# An antibody Fv against a DUF3197 domain-containing protein

The binder covers a surface of the Terrabacteria group DUF3197 domain-containing protein built around a helix rich in small and nonpolar side chains. Acidic residues lie near one end of this helix, and strands bearing arginine and histidine run alongside.

Target: MELVGTRGAPRETLADLKDALKGLSFDQAVVTLVTDWQDQRKNARYAVFVRDGSRHILTMDAFGPRFGPEGDDALREMVEWFQARGVTHFYESVFPPSEYSGLFELDGAEATALLVATANPADPLLYIRRGYTSRM

Starting binder: VH: EVQLVQSGAEVKKPGESLKISCKGSGYNFLDPPVGWVRQMPGKGLEWMGIIFPFFDSTRYSPSFQGQVTISADKSITTAYLQWSSLKASDTAMYYCARLPDESMTAYDYWGQGTLVTVSS VL: DIVMTQTPLSSPVTLGQPASISCRSSQSLTYYNGVTFLSWLQQRPGQPPRLLIYKVSNRYSGVPDRFSGSGAGTDFTLKISRVEAEDVGVYYCMQILLLRGTFGGGTKVEIK

Predicted structure:
Amino acid sequence: MELVGTRGAPRETLADLKDALKGLSFDQAVVTLVTDWQDQRKNARYAVFVRDGSRHILTMDAFGPRFGPEGDDALREMVEWFQARGVTHFYESVFPPSEYSGLFELDGAEATALLVATANPADPLLYIRRGYTSRM
Amino acid sequence: EVQLVQSGAEVKKPGESLKISCKGSGYNFLDPPVGWVRQMPGKGLEWMGIIFPFFDSTRYSPSFQGQVTISADKSITTAYLQWSSLKASDTAMYYCARLPDESMTAYDYWGQGTLVTVSS
Amino acid sequence: DIVMTQTPLSSPVTLGQPASISCRSSQSLTYYNGVTFLSWLQQRPGQPPRLLIYKVSNRYSGVPDRFSGSGAGTDFTLKISRVEAEDVGVYYCMQILLLRGTFGGGTKVEIK
């Protein structure tokens, strides 16, 4: 498991993520947004888990409205960046706030098993359109 | 097609070493963990341990910790179960099974089993 | 270590009648996000085990509708609504929370 970025630093973490993903083939990439789902995403933090069969990359939590407008903008930009590279299937894994930081202290095998077991299909519009909500 | 193919039956004497194999095919061997399961004659299933080949990460049941070695060779997509010194009580059927990469909540494919007989 | 306790040890059943198998875990098998790492296996005589049910109640591909799983917390049940001759064998509950597995002791289903 490659840990990337800095907690609560949206721009630095996004740049580190893009650099870590240089040369990756995105046609096999699985992208999982890892969130605490606070206030039905209105105050949520996000990390992102990316795997393609040869690499497992997890960012620190730096994205989303928990980290202000810059954090929210970085979340939107990150999702758009993946879409522009052909990623069509996004997933979301939810961890309660009290357990969220513990995810980064698990070994890579345990973290992968949990992230995979808890992943649900996610609509990328949830992260791109301000005010969008799934009524389902 | 997903397959787990185990090495053939073994007849051994106490004190001998043994390494049995489980070759995976039809999937990305690196991502699904592979577990080993013992079934002594007429008995139930016993979980021995697991390997996650991508991480080279192993877990053992306390009953088998220090008694066996679980390993994998990623280049030939094969997991191994190994004893340095067999005992008559190691006489059993041994299964491998994979934990699927899309849920990791249950063993979905099982090997055919390897019968190990240890007798004087 | 999570201990899995199955009852009954043996379940002789009249053909066409229901069977019910109980499994109890020594601690919760549910992770914080609601996923429960409980599965059921069937082992027919002379064969490897096969997966019947995963995540408490999800039937694996190709498993007949007469098999159902239920439960929550530490108490789980496998039911066979109408036992057929091909259902003879030993049934196991199993957990694999955080890549550490344990099996129940098994329940033999047989036709009386």

All structures and binding effects here are computed, not measured, and may be mistaken. Numbering is sequential along each chain. Binder residues are labelled heavy or light, and unlabelled residues belong to the target.

## 1. Heavy Phe54Ile

In CDR-H2, heavy Phe54 rests against Ser54, Arg55 and His56 of the target. Set against the start, the isoleucine mutant is a stronger predicted binder and becomes the running best. Isoleucine keeps the Ser54 and His56 contacts, suggesting that this polar edge does not need a large ring.

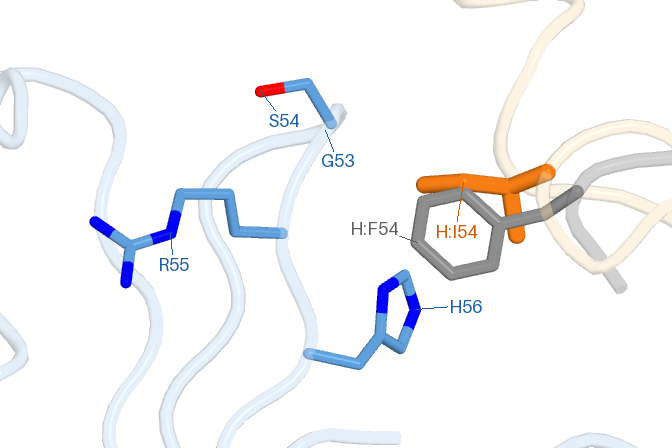
Heavy Phe54Ile, with the old side chain gray, the new one orange, and target residues Gly53 to His56 blue. Dashes in these pictures mark polar contacts in a single prediction; the text goes by what most predictions agree on, which may be fewer bonds.

## 2. Heavy Asp101Val, heavy Glu102Phe, light Leu98Arg

In CDR-H3, heavy Asp101 grazes Arg51 and Val116, and heavy Glu102 grazes Val116. Light Leu98, in CDR-L3, lies against Glu110. Introducing these replacements sharply decreases predicted affinity. No reliable binding arrangement emerges, so the cause cannot be assigned.

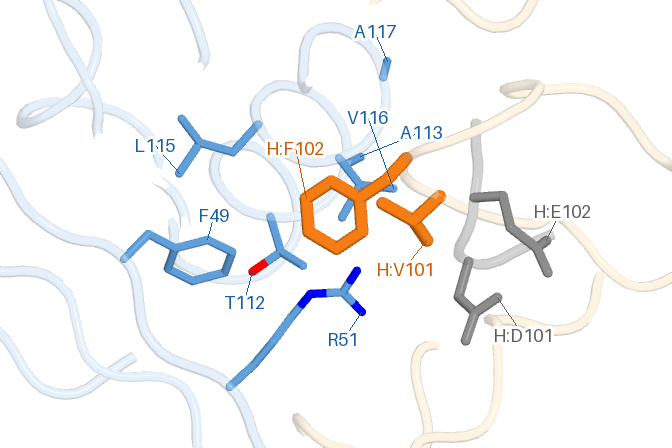
Heavy Asp101Val and Glu102Phe, overlaid on the earlier pose near Arg51 and Val116.

## 3. Heavy Glu102Leu

Here heavy Glu102, which only brushes Val116, changes alone. The binder carrying leucine is predicted to underperform the running best by far, and cannot be placed confidently on the target. So faint an original contact does not explain the loss.

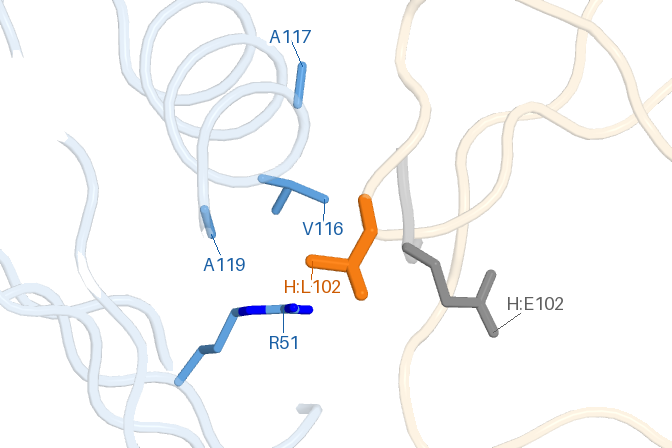
Heavy Glu102Leu, overlaid on the earlier pose near Arg51, Val116 and Ala117.

## 4. Heavy Phe55His, heavy Ser103Val, light Asn33Ser

Heavy Phe55, in CDR-H2, nestles among Met1, His56, Gly108, Ala109 and Thr112. Heavy Ser103 skims the helix, while light Asn33, in CDR-L1, meets Phe95 and Thr118. This mutant is a much weaker predicted binder than the running best, with no dependable pose. Polar histidine may suit the phenylalanine's niche poorly, but its effect is not isolated.

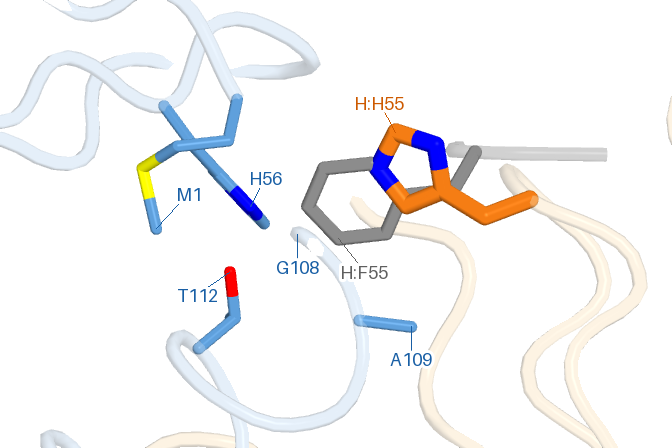
Heavy Phe55His among Met1, His56, Gly108, Ala109 and Thr112.

## 5. Heavy Asp101Pro

Heavy Asp101 makes only glancing contact with Arg51 and Val116. Introducing proline increases predicted affinity, and the replacement is carried forward. The backbone here now hydrogen-bonds to Arg51, and heavy Asp31 settles against Gly53. Proline restricts backbone rotation and may hold CDR-H3 in a suitable shape.

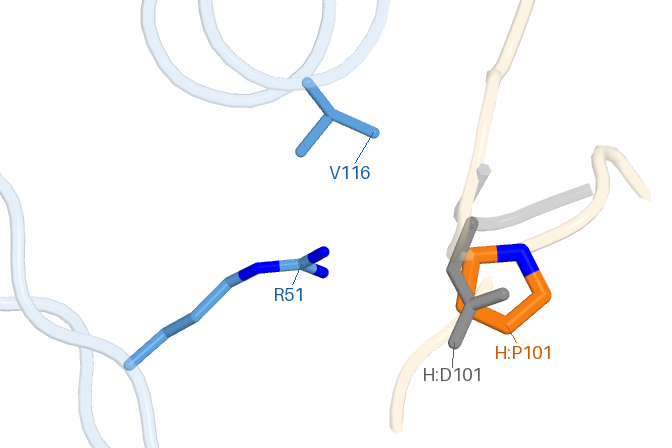
Heavy Asp101Pro beside Arg51 and Val116.

## 6. Light Tyr32Ser

Light Tyr32, in CDR-L1, leans on Glu99. The binder carrying serine roughly matches the running best in predicted binding and is not kept. Serine retains the contact and hydrogen-bonds to Glu99, while heavy Asp31 leaves Gly53. Gain and loss may cancel.

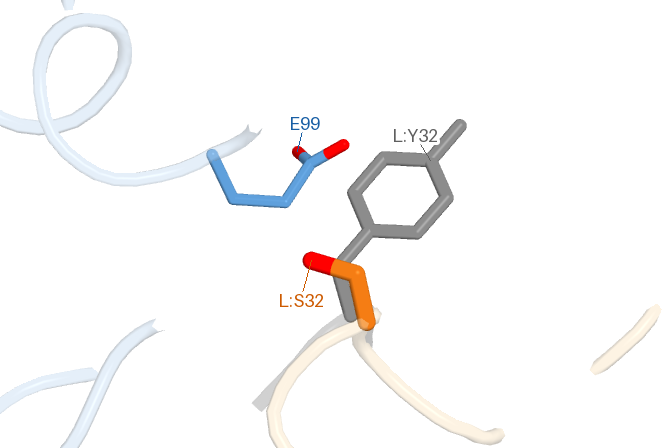
Light Tyr32Ser beside Glu99.

## 7. Heavy Met104Phe

Heavy Met104, in CDR-H3, lies across Ala113 and Val116. Set against the running best, the phenylalanine mutant is a weaker predicted binder. Yet the ring also reaches Thr112, and heavy Asp31 gains a hydrogen bond to His56. These contacts do not explain the decline, though flexible methionine may fit the helix more comfortably.

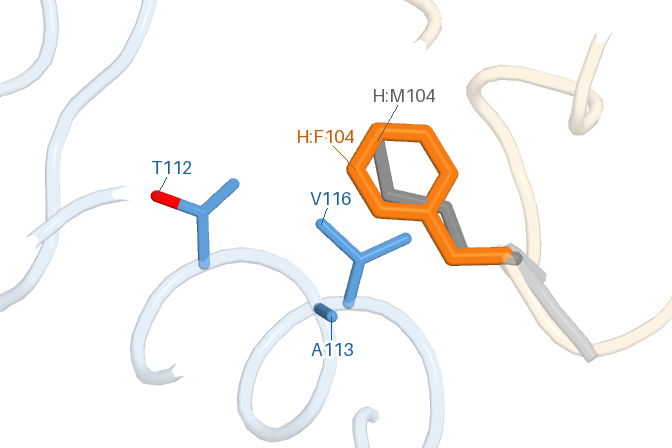
Heavy Met104Phe against Thr112, Ala113 and Val116.

## 8. Light Leu99Ile

Light Leu99, in CDR-L3, covers Ala109 and Ala113, a helical turn apart. Introducing isoleucine greatly decreases predicted affinity. Its packing moves from Ala113 to Glu110, while heavy Ile54 picks up Arg55. Branching nearer the backbone probably stops isoleucine from spanning the alanines.

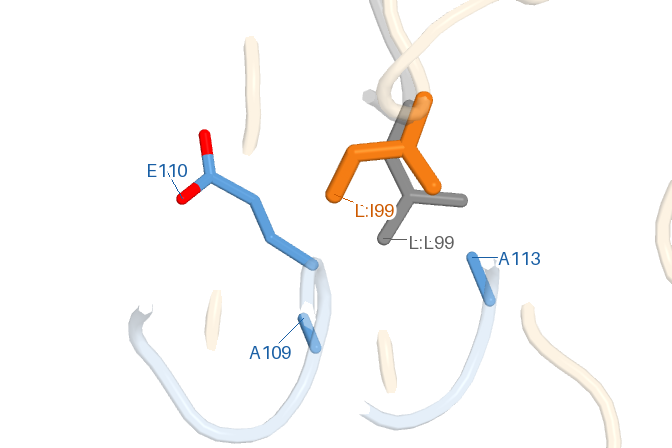
Light Leu99Ile beside Ala109, Glu110 and Ala113.

## 9. Heavy Pro101Leu, light Asn33Asp, light Leu99Tyr

The backbone of heavy Pro101 bonds to Arg51, light Asn33 touches Thr118, and light Leu99 covers Ala109 and Ala113. The binder carrying these replacements falls far below the running best in predicted binding, and its placement is uncertain. A looser loop, added charge or crowding at the alanines could each contribute.

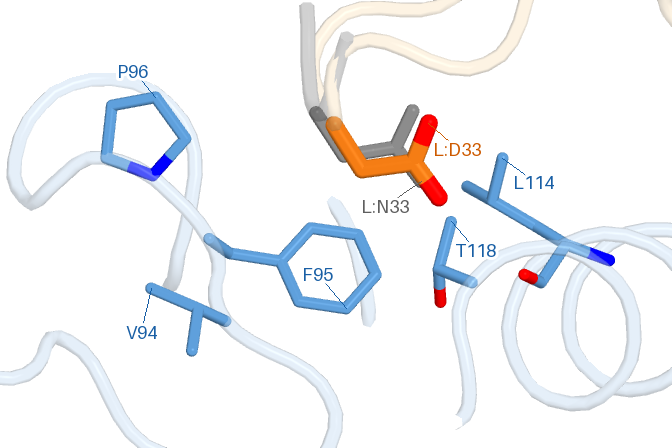
Light Asn33Asp, overlaid on the earlier pose near Phe95 and Thr118.

## 10. Heavy Ser103Glu

Heavy Ser103, in CDR-H3, skims Ala113, Val116 and Ala117. The glutamate mutant is a weaker predicted binder than the running best. The binder shifts, glutamate just reaches Pro121, and heavy Asp31 loses Gly53. A long, charged side chain seems ill suited to this nonpolar stretch.

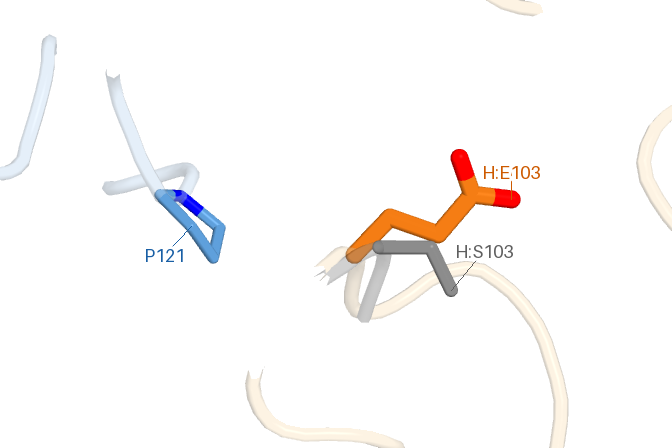
Heavy Ser103Glu near Pro121, with the old binder overlaid on the new pose.

## 11. Heavy Tyr27Trp, heavy Asp31Asn, heavy Arg59Leu

In CDR-H1, heavy Tyr27 has no lasting target contact and heavy Asp31 touches Gly53. Heavy Arg59, in CDR-H2, forms salt bridges with Asp107 and Glu110. Introducing the replacements decreases predicted affinity steeply, leaving no trustworthy pose. Leucine cannot pair with those acids, but the CDR-H1 changes could equally be responsible.

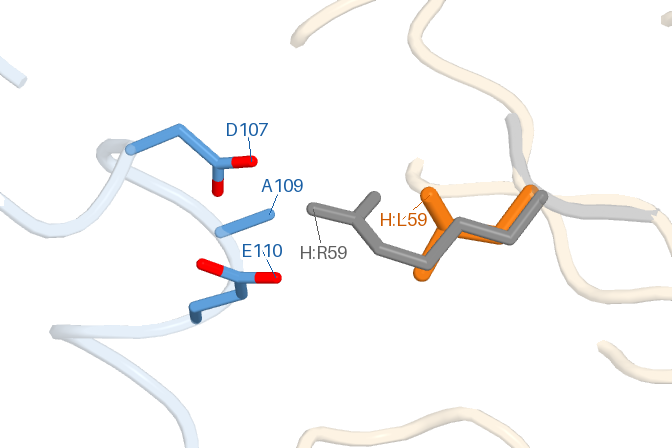
Heavy Arg59Leu, overlaid on the earlier pose near Asp107 and Glu110.

## 12. Heavy Phe55Tyr, light Leu29Val, light Tyr32Ser

Heavy Phe55 fills the niche between Met1, His56 and the helix. In CDR-L1, light Leu29 makes no consistent target contact and light Tyr32 meets Glu99. The binder carrying these replacements is predicted to outperform the running best, and all three are kept.

Heavy Tyr55 preserves the ring's packing and hydrogen-bonds to His56 and Thr112, while light Ser32 bonds to Glu99. Heavy Asp31 trades Gly53 for a hydrogen bond to His56, heavy Phe52 reaches His56, heavy Ile54 reaches Arg55, and light Asn33 leaves Thr118. Since light Tyr32Ser alone is about neutral, the hydroxyl of heavy Tyr55 is a plausible contributor, although no mutant isolates it.

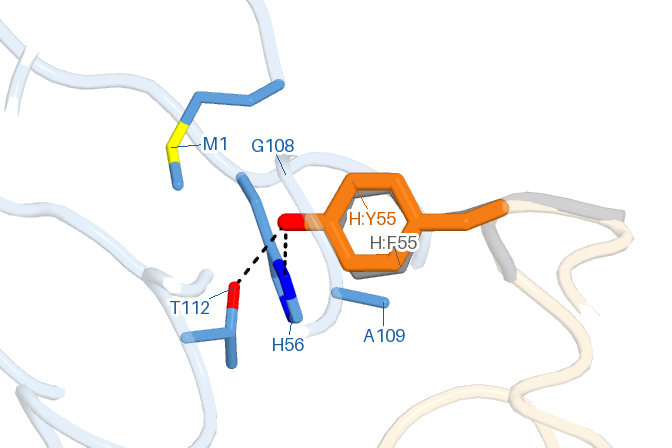
Heavy Phe55Tyr among Met1, His56, Gly108, Ala109 and Thr112.

## 13. Light Leu99Val

Light Leu99 still spans Ala109 and Ala113. Set against the new running best, the valine mutant is a weaker predicted binder. Valine scarcely reaches the helix, heavy Phe52 loses His56 and Thr112, and heavy Tyr55 stops packing against Thr112. As with isoleucine, a side chain branched near the backbone appears unable to cover the alanines.

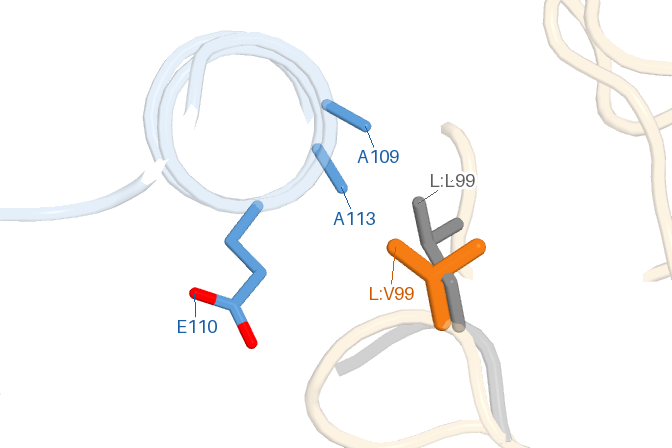
Light Leu99Val beside Ala109, Glu110 and Ala113.

## 14. Heavy Met104Phe

Heavy Met104 now contacts Thr112 as well as Ala113 and Val116. Introducing phenylalanine into this background again decreases predicted affinity. The ring keeps the same partners, but heavy Thr105 loses Ala117, perhaps because rigid bulk displaces the loop.

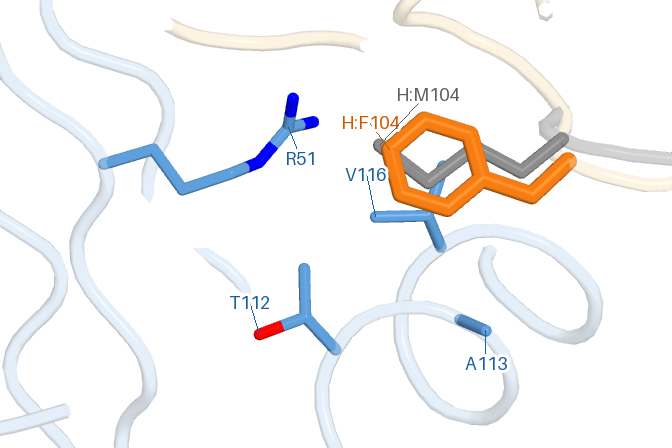
Heavy Met104Phe with Arg51, Thr112, Ala113 and Val116.

## 15. Heavy Phe52Met

Heavy Phe52, in CDR-H2, presses against His56, Ala109 and Thr112. The binder carrying methionine about matches the running best in predicted binding and is not kept. Methionine retains Ala109 and Thr112. Heavy Tyr55 gains a hydrogen bond to the Met1 backbone, while it, light Val35 and light Leu98 lose some helix packing. Hydrophobic bulk may matter more here than aromaticity.

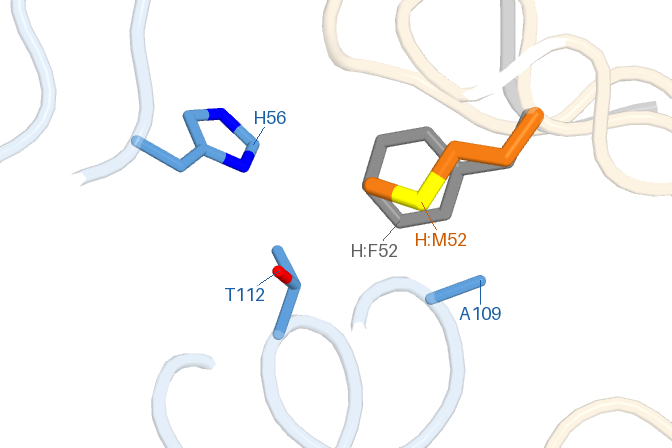
Heavy Phe52Met beside His56, Ala109 and Thr112.

## 16. Heavy Ile54Tyr, heavy Met104Ala, light Val35Asn

Heavy Ile54 lies along Ser54 to His56, heavy Met104 covers Thr112, Ala113 and Val116, and light Val35, in CDR-L1, meets Ala117 and Thr118. This mutant is a far weaker predicted binder than the running best.

The pose moves, with heavy Tyr54 touching Arg55 and His56. Heavy Ala104 hydrogen-bonds backbone to backbone with Val116, and light Asn35 bonds to Asn120 and the Thr118 backbone. These gains apparently cannot offset reduced helix packing and the lost salt bridge between heavy Asp31 and Arg51, though no single replacement can be blamed.

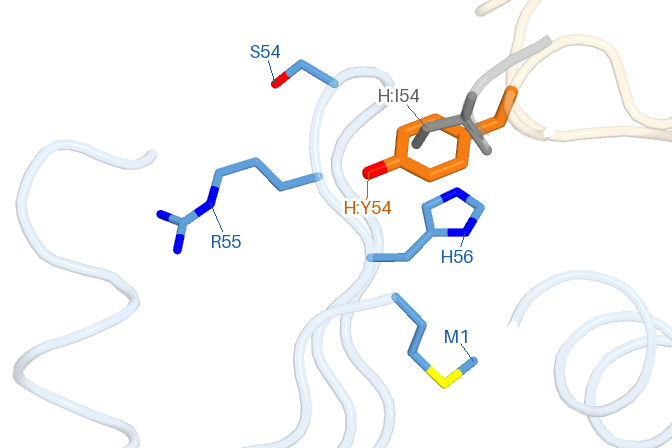
Heavy Ile54Tyr near Met1, Ser54, Arg55 and His56.

## 17. Heavy Asp31Glu, heavy Arg59Asn, light Ser32Tyr

Heavy Asp31 pairs with Arg51 and bonds to His56, heavy Arg59 pairs with Asp107 and Glu110, and light Ser32 bonds to Glu99. Introducing these replacements leaves predicted affinity about unchanged, so the running best stands.

Heavy Glu31 keeps its partners and adds packing and a hydrogen bond to the Gly53 backbone. Heavy Asn59 has no stable contact, light Tyr32 touches Glu99 without bonding, and light Asn33 regains Thr118. Either the salt bridges of heavy Arg59 matter little, or the gains compensate.

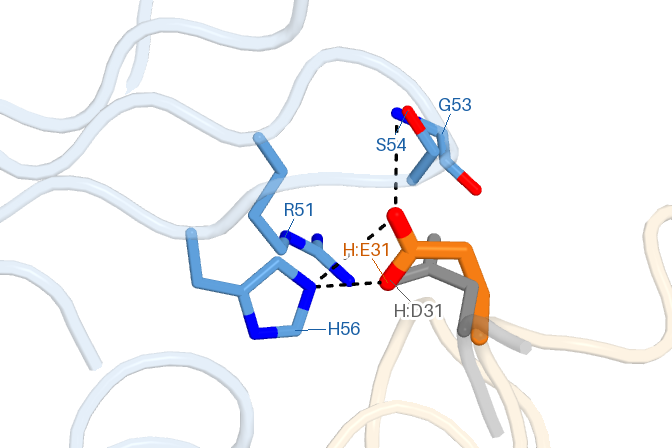
Heavy Asp31Glu beside Arg51, Gly53, Ser54 and His56.

## The best design and what the target wants

Mutant 12 is the best overall, with far better predicted binding than the start and a moderately confident modelled interface. It carries heavy Phe54Ile, Phe55Tyr and Asp101Pro, with light Leu29Val and Tyr32Ser.

Final binder: VH: EVQLVQSGAEVKKPGESLKISCKGSGYNFLDPPVGWVRQMPGKGLEWMGIIFPIYDSTRYSPSFQGQVTISADKSITTAYLQWSSLKASDTAMYYCARLPPESMTAYDYWGQGTLVTVSS VL: DIVMTQTPLSSPVTLGQPASISCRSSQSVTYSNGVTFLSWLQQRPGQPPRLLIYKVSNRYSGVPDRFSGSGAGTDFTLKISRVEAEDVGVYYCMQILLLRGTFGGGTKVEIK

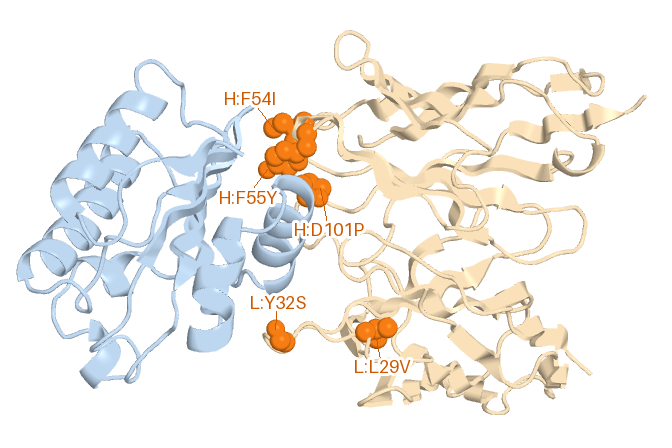
The final complex, with the target pale blue, the binder pale orange, and side chains differing from the start as orange spheres.

The predictions favor closely fitted nonpolar side chains along the target helix: leucine at light 99 over Ala109 and Ala113, flexible methionine at heavy 104, and phenylalanine or methionine at heavy 52. Toward the strands, they favor isoleucine at heavy 54 and proline at heavy 101. The best model also places tyrosine at heavy 55, bonded to His56 and Thr112, and an acid at heavy 31, facing Arg51. Light 32 accepts serine or tyrosine, and the salt bridges of heavy Arg59 appear dispensable in at least one combination.

The predictions disfavor isoleucine or valine at light 99, phenylalanine at heavy 104, glutamate in place of the small heavy Ser103, and leucine in place of heavy Glu102. Extra contacts are a poor guide when they come at the cost of the fit along the helix.